# Side-chain swaps in a minibinder for an Aureobasidium Cyanovirin-N domain-containing protein

The target is a Cyanovirin-N domain-containing protein from Aureobasidium.

Target sequence: MVNITASLMTLLAVTSFAAAAPAPIEPQSEVSTNFLEKRAVSCRDDGPKGWKRGSSADAARCITELAALGSQDCTASVSGTLFKKCGDTIIHGQNVCAPSEGLTATATCQEAARGAGLIMDQCSRGDGTVMGENHAWASRCLLIHILAE

Starting binder sequence: MSRRRRRERIAEAKRERRRLLAEFEEILERLEEDPELAERVSPIEFFRAERQLVFLKELRGVLRDISDEEIDEVFAEFRRALRRLKEAVEAA

Predicted structure:
Amino acid sequence: MVNITASLMTLLAVTSFAAAAPAPIEPQSEVSTNFLEKRAVSCRDDGPKGWKRGSSADAARCITELAALGSQDCTASVSGTLFKKCGDTIIHGQNVCAPSEGLTATATCQEAARGAGLIMDQCSRGDGTVMGENHAWASRCLLIHILAE
Amino acid sequence: MSRRRRRERIAEAKRERRRLLAEFEEILERLEEDPELAERVSPIEFFRAERQLVFLKELRGVLRDISDEEIDEVFAEFRRALRRLKEAVEAA
């Protein structure tokens, strides 16, 4: 009767995943990491109207300040919450899940900063500007934005 | 809290949801029809309004699953957000 909890991570050919022996550790998420957005960073290069690129230097400063809050909660509603502003550049969070999953989305501020750091890694341009969005680390409901204003 | 009072709160919340939804839809339609206005309003306010509209549509299905206090808090937040959006549109 007890079959099955052992679903393997099936797949993965090239992207090998390490074979964990996890008894009690269920790393993740097997299915959800594969077919939910994959937590991919979007640089918003498709031109959302009204978005303006921020300063990479100011964003980096804000990300450092946000990470310094450590395990404090960074919580956003669907109305959005400004987490930090440095110059004209902001780090902003928003609950992007349905209300059946909660009225707010929370990660630690360190996790929010890590998500913002991935935006910096993929979306900074050589002219010193950055814009984009990514989920907070380990939280698919908290979407982090970097932009000006 | 009595069941009658709870049902009255849910009915009130459904009516408030419809009122807010209509107001957000009207403003979003104006912003979609006038890209220059949308640009002046602030990008984050327009983006927030789009997500607020979707969330408000979906909120109907969970009103019985959240507390009366959570209902009050979420609708107060939507009323504040709508007021800010209206002010931003009028200032632009």

Every structure, gain, loss and tie described here is a computed estimate, not a measurement.

## I66->F and E77->L

What happens when the starting binder, the first template, takes I66->F and E77->L?

The candidate underperforms in silico by a wide margin. The binder's loop residue 66, which only grazed target L103, now rests against target P99 and L103. In helix 4, however, binder E77 had hydrogen-bonded to target S77 and S79, which leucine cannot do. Losing these bonds plausibly outweighs the added packing.

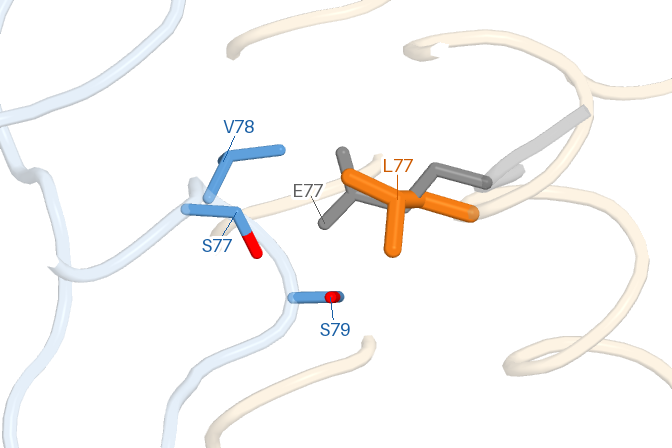
E77->L near target S77, V78 and S79, with the old side chain gray, the new one orange and target residues blue. In every panel, a dashed line is a polar contact in that particular model; the text counts only contacts that most of the models share.

## R51->F, E58->Q and E77->Y

How does the template respond to R51->F, E58->Q and E77->Y?

Predicted binding is much weaker. In the template, binder R51 lies against target Q94 and V96, binder E58 against target P99, and binder E77 bonds to the target serines. The candidate has no reliable modelled placement, so its contacts cannot identify the cause.

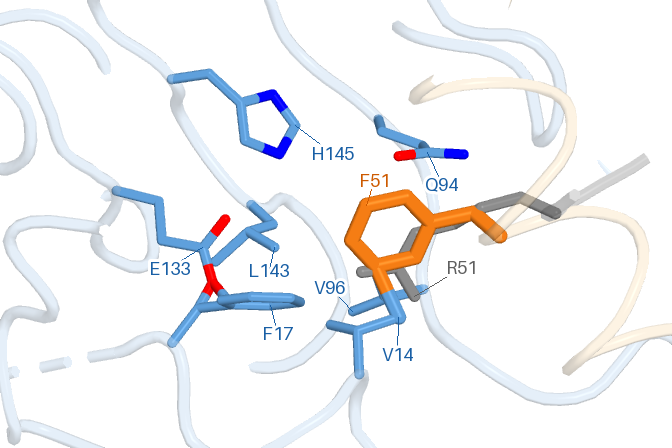
R51->F, shown with target Q94, V96, E133 and H145.

## Q52->S and I66->W

What comes of pairing Q52->S with I66->W?

This pair underperforms badly in silico. From helix 3, binder Q52 lay against target V78 and hydrogen-bonded to target S79; serine appears too short for either job. The tryptophan reaches target P99 and L103, but binder I44 loses target L147. Again, extra bulk in the loop accompanies a lost polar contact.

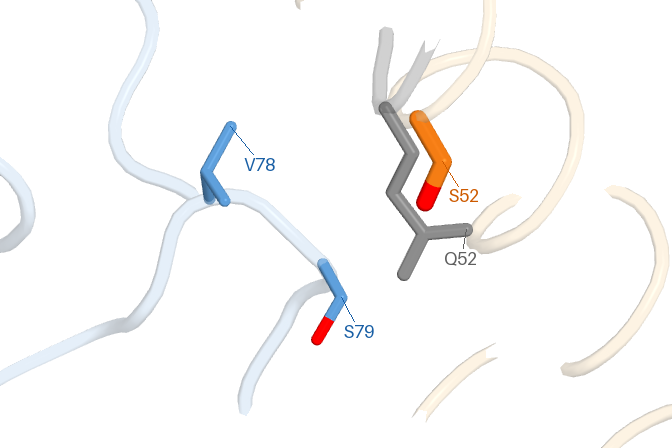
Q52->S beside target V78 and S79.

## F55->M, E58->D and F78->Q

Where do F55->M, E58->D and F78->Q leave the binder?

Predicted binding falls far below the template's, and no trustworthy complex emerges. Binder F55 had covered target V78, P99 and L103, with binder F78 also on V78 and binder E58 on P99. Removing both rings may leave this nonpolar patch poorly covered, though the shorter acid could also contribute.

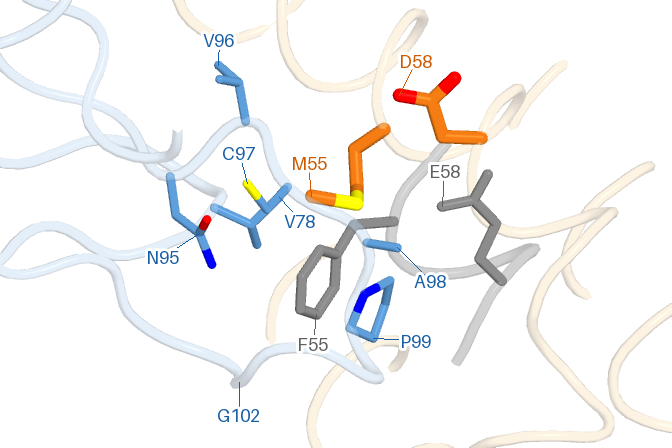
F55->M and E58->D near target V78, A98 and P99.

## P43->M and E70->V

What is the effect of P43->M with E70->V?

The candidate is predicted to bind much more weakly. Binder P43, in helix 3, sat against target G50, W51 and L147. Methionine keeps G50 and W51 but trades L147 for target P48, and binder I44 also loses L147. In helix 4, valine scarcely reaches target L103, where binder E70 had packed. Either swap could be responsible.

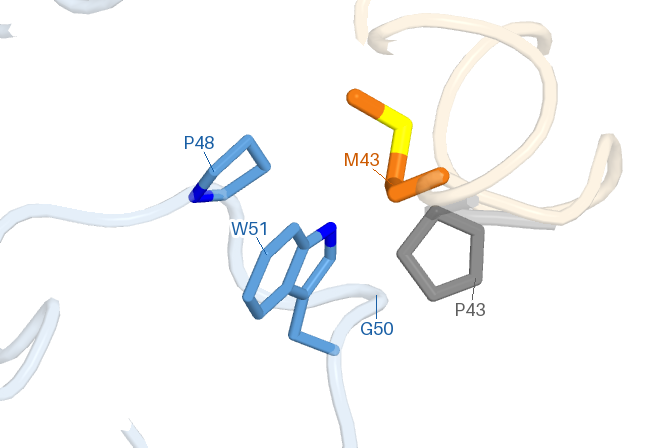
P43->M by target P48, G50 and W51, with the old binder overlaid on the new pose.

## I44->D, R51->Y and F55->Y

How do I44->D, R51->Y and F55->Y fare?

Together they underperform heavily in silico, with no dependable pose. Binder I44 had rested on target H92 and L147, where aspartate would put charge against a partly greasy surface. The tyrosines remove the charge at binder position 51 and add a hydroxyl to the ring facing target P99. Their separate effects are unknown.

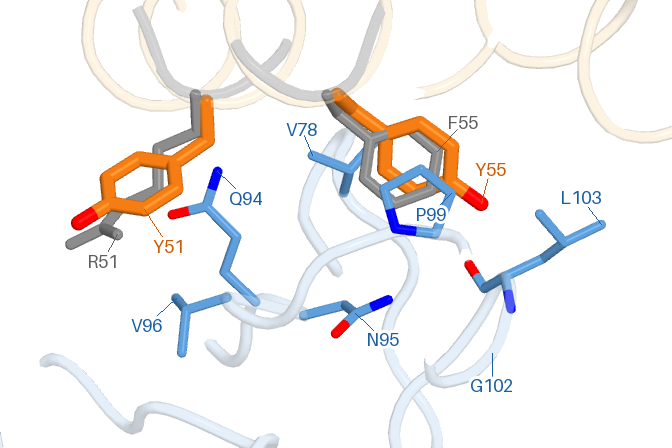
F55->Y and R51->Y near target V78, Q94, V96 and P99, with the variant placed on the earlier pose.

## F47->I, V62->S and A81->D

What do F47->I, V62->S and A81->D do?

Predicted binding is weaker, and the binder shifts. Binder F47, in helix 3, packed against target W51, Q94 and H145. Isoleucine keeps W51 and H145, adds target L147 and makes a backbone hydrogen bond to Q94. The loop serine retains target P99 but loses target S100, while aspartate, like the alanine before it, only brushes target S79. Binder R48 also loses its bond to target H92. The shift makes blame hard to assign.

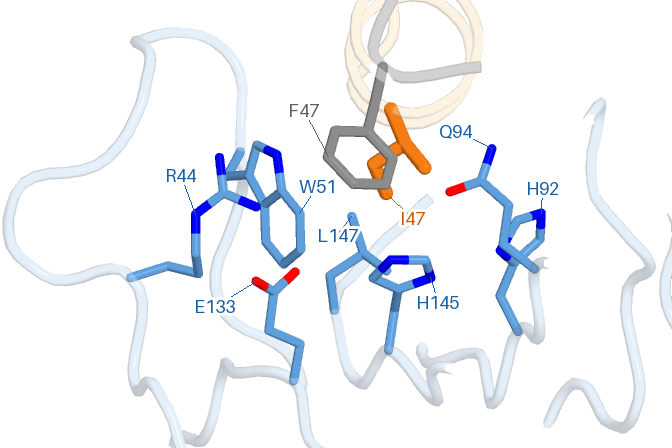
F47->I among target W51, H92, Q94, H145 and L147.

## E39->D, V74->N and A81->K

What follows from E39->D, V74->N and A81->K?

The candidate underperforms in silico. Binder residue 39, in helix 2, goes from skimming target G50 to skimming target K49. In helix 4, asparagine and lysine turn faint contacts with target L103 and S79, respectively, into packing. Yet binder Q52 loses its bond to S79, and a polar amide may be a poor partner for leucine.

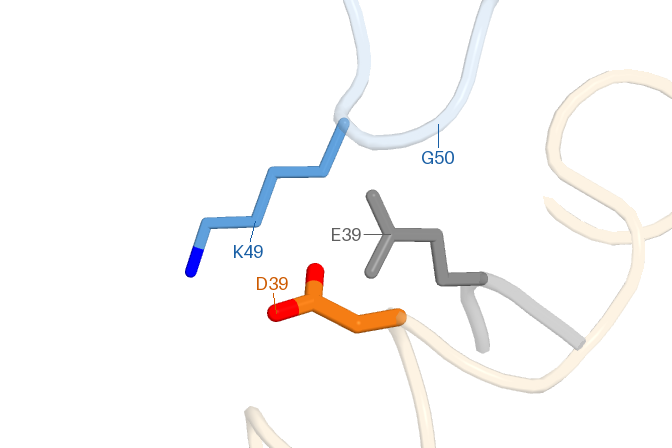
E39->D next to target K49 and G50.

## R48->M, R51->M and F55->R

How does helix 3 take R48->M, R51->M and F55->R?

Predicted binding drops sharply, and the binder's placement becomes uncertain. Binder R48 had hydrogen-bonded to target H92 and the backbone of target S79, which methionine cannot reproduce. Binder position 51 loses its charge, while position 55 gains one facing nonpolar target residues. Any of these could hurt.

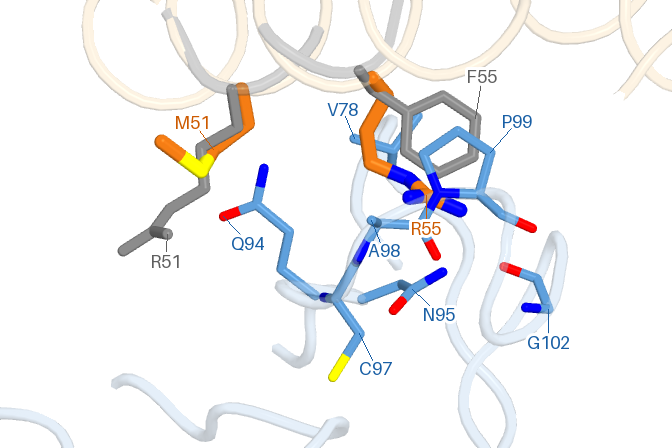
F55->R and R51->M near target V78, Q94 and P99, with the variant set on the earlier pose.

## A11->R, F47->I and A81->S

What results from A11->R, F47->I and A81->S?

This candidate outperforms in silico and becomes the template, carrying all three swaps forward. The contacts do not explain why. Binder residue 11, in helix 1, has no stable target contact before or after, and residue 81 still only grazes target S79. Binder I47 keeps just target W51 of the phenylalanine's partners, and binder Q52 loses its bond to S79. Since F47->I also appeared in a weaker-ranked candidate, the accompanying swaps evidently matter.

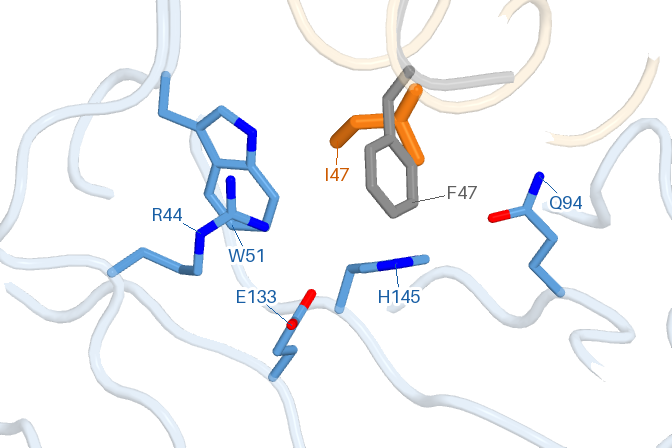
F47->I with target W51, Q94 and H145.

## R48->Y, R51->I and F55->Y

How does the new template handle R48->Y, R51->I and F55->Y?

It is predicted to bind far more weakly, without a credible pose. Binder R48 had bonded to target S79 and H92, binder R51 lay along target V78, Q94 and V96, and binder F55 covered the patch around target P99. The replacements may lack the arginines' flexible reach, but no swap is isolated.

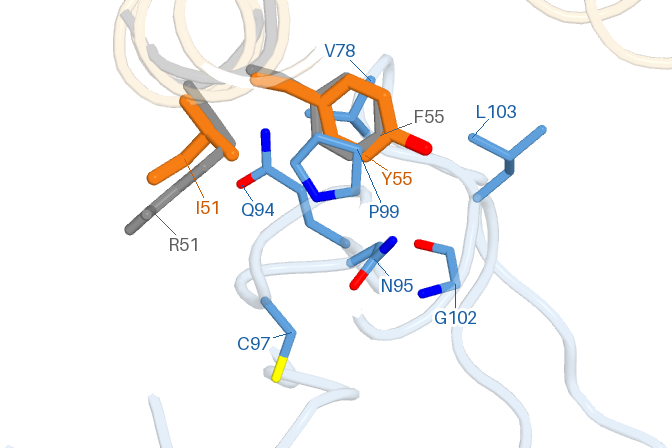
F55->Y and R51->I near target V78, Q94, P99 and L103, with the variant superimposed on the earlier pose.

## P43->A and I66->F

What changes with P43->A and I66->F?

Predicted binding is stronger, and both swaps enter the template. Binder A43 keeps target G50 and W51 while releasing target L147. Binder F66 extends the loop's contact from target L103 to P99, a nonpolar ring well suited to an aromatic partner. Binder I47 gains target H145 and a backbone bond to target Q94, and binder R51 bonds to the backbone of target N95, although binder R48 leaves target H92.

Helix 3 may be settling more favorably. Neither swap earns sole credit, but this result suggests that E77->L was the liability in the earlier pairing with I66->F.

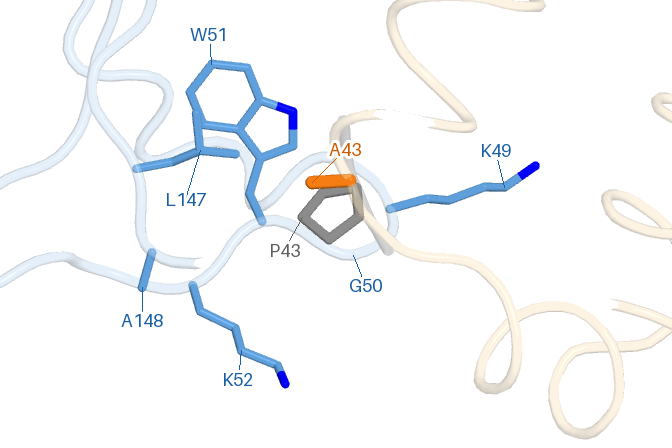
P43->A near target G50, W51 and L147.

## F55->N and V74->L

What is the outcome of F55->N with V74->L?

The candidate underperforms greatly in silico. Binder N55 keeps target P99 but gives up target V78 and L103. Binder L74 adds P99 to its L103 contact, apparently without making up for the ring. Binder R51 also leaves V78 and exchanges its backbone bonds to target N95 and C97 for target V96.

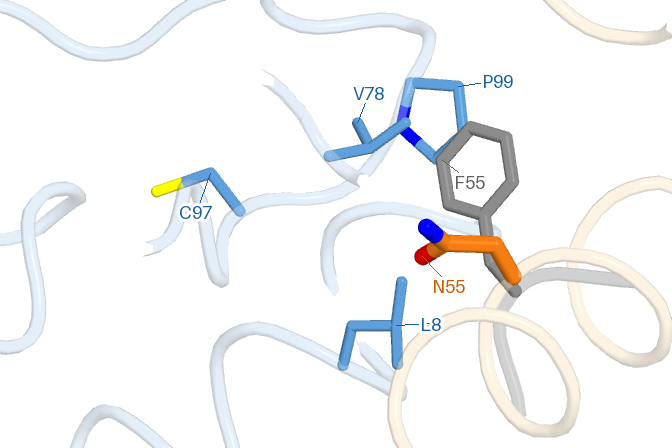
F55->N by target V78, C97 and P99, with the old binder overlaid on the new pose.

## E32->Q and R51->A

How do E32->Q and R51->A compare with the template?

Predicted binding is far weaker. Binder E32, in helix 1, only grazed target K49, and glutamine makes no lasting contact. Binder R51 had packed along target V78, Q94 and V96 and bonded to the backbone of target N95 and C97. Alanine retains almost none of this, making it the likelier cause.

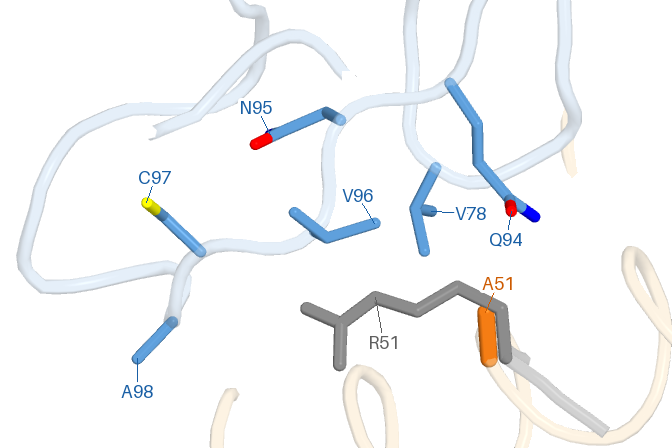
R51->A facing target V78, Q94, N95, V96 and C97.

## F46->L and E58->R

What happens with F46->L and E58->R?

The pair underperforms by a large margin in silico. Binder F46, in helix 3, packed against target K49, which leucine hardly reaches. Binder R58 contacts target A98 and P99 just as glutamate did, but binder R51 loses target V78 and its backbone bonds to target N95 and C97. The added positive charge might disturb R51, though the lost ring could matter too.

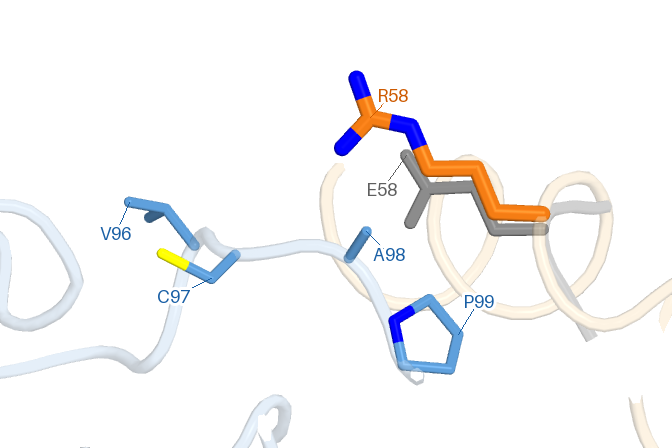
E58->R alongside target V96, C97, A98 and P99.

## The resulting design

Which design ranks highest overall?

It carries A11->R, P43->A, F47->I, I66->F and A81->S. Its modelled interface is confident, and its predicted binding is much stronger than the starting binder's.

Final binder sequence: MSRRRRRERIREAKRERRRLLAEFEEILERLEEDPELAERVSAIEFIRAERQLVFLKELRGVLRDFSDEEIDEVFAEFRRSLRRLKEAVEAA

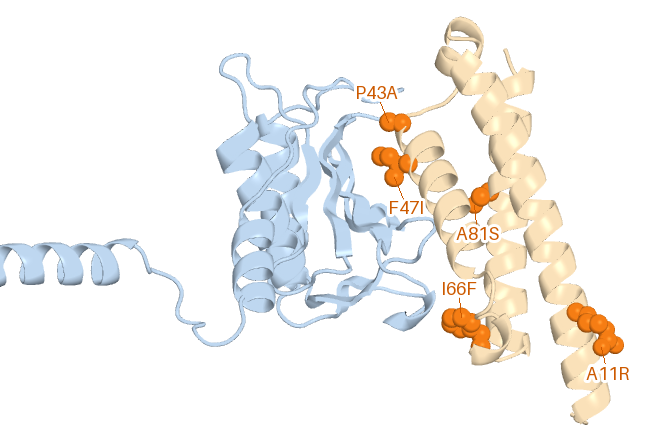
The whole final complex, with the target pale blue, the binder pale orange and side chains that differ from the start as orange spheres.

## What the target wants from a binder

Which side chains do the predictions favor?

They favor a long, hydrogen-bonding arginine at binder position 51, reaching the backbone of target N95 and C97, and phenylalanine at binder position 55, covering target V78, P99 and L103. Every candidate replacing either fares far worse, though always with other swaps present. Binder L59, F66, V74 and F78 add nonpolar cover around that patch, with binder E58 and E70 at its edges.

Around target S79, the predictions favor the polar side chains of binder R48, Q52 and E77. At the other end, they favor compact nonpolar residues, binder A43, I44 and I47, against target G50, W51, I90, H92 and H145, with binder F46 on target K49.

They argue against shortening R51, putting polar groups at binder positions 44 or 55, reversing the charge at 58, or trading the serine-facing polar groups for nonpolar bulk. Added packing alone does not reliably strengthen predicted binding.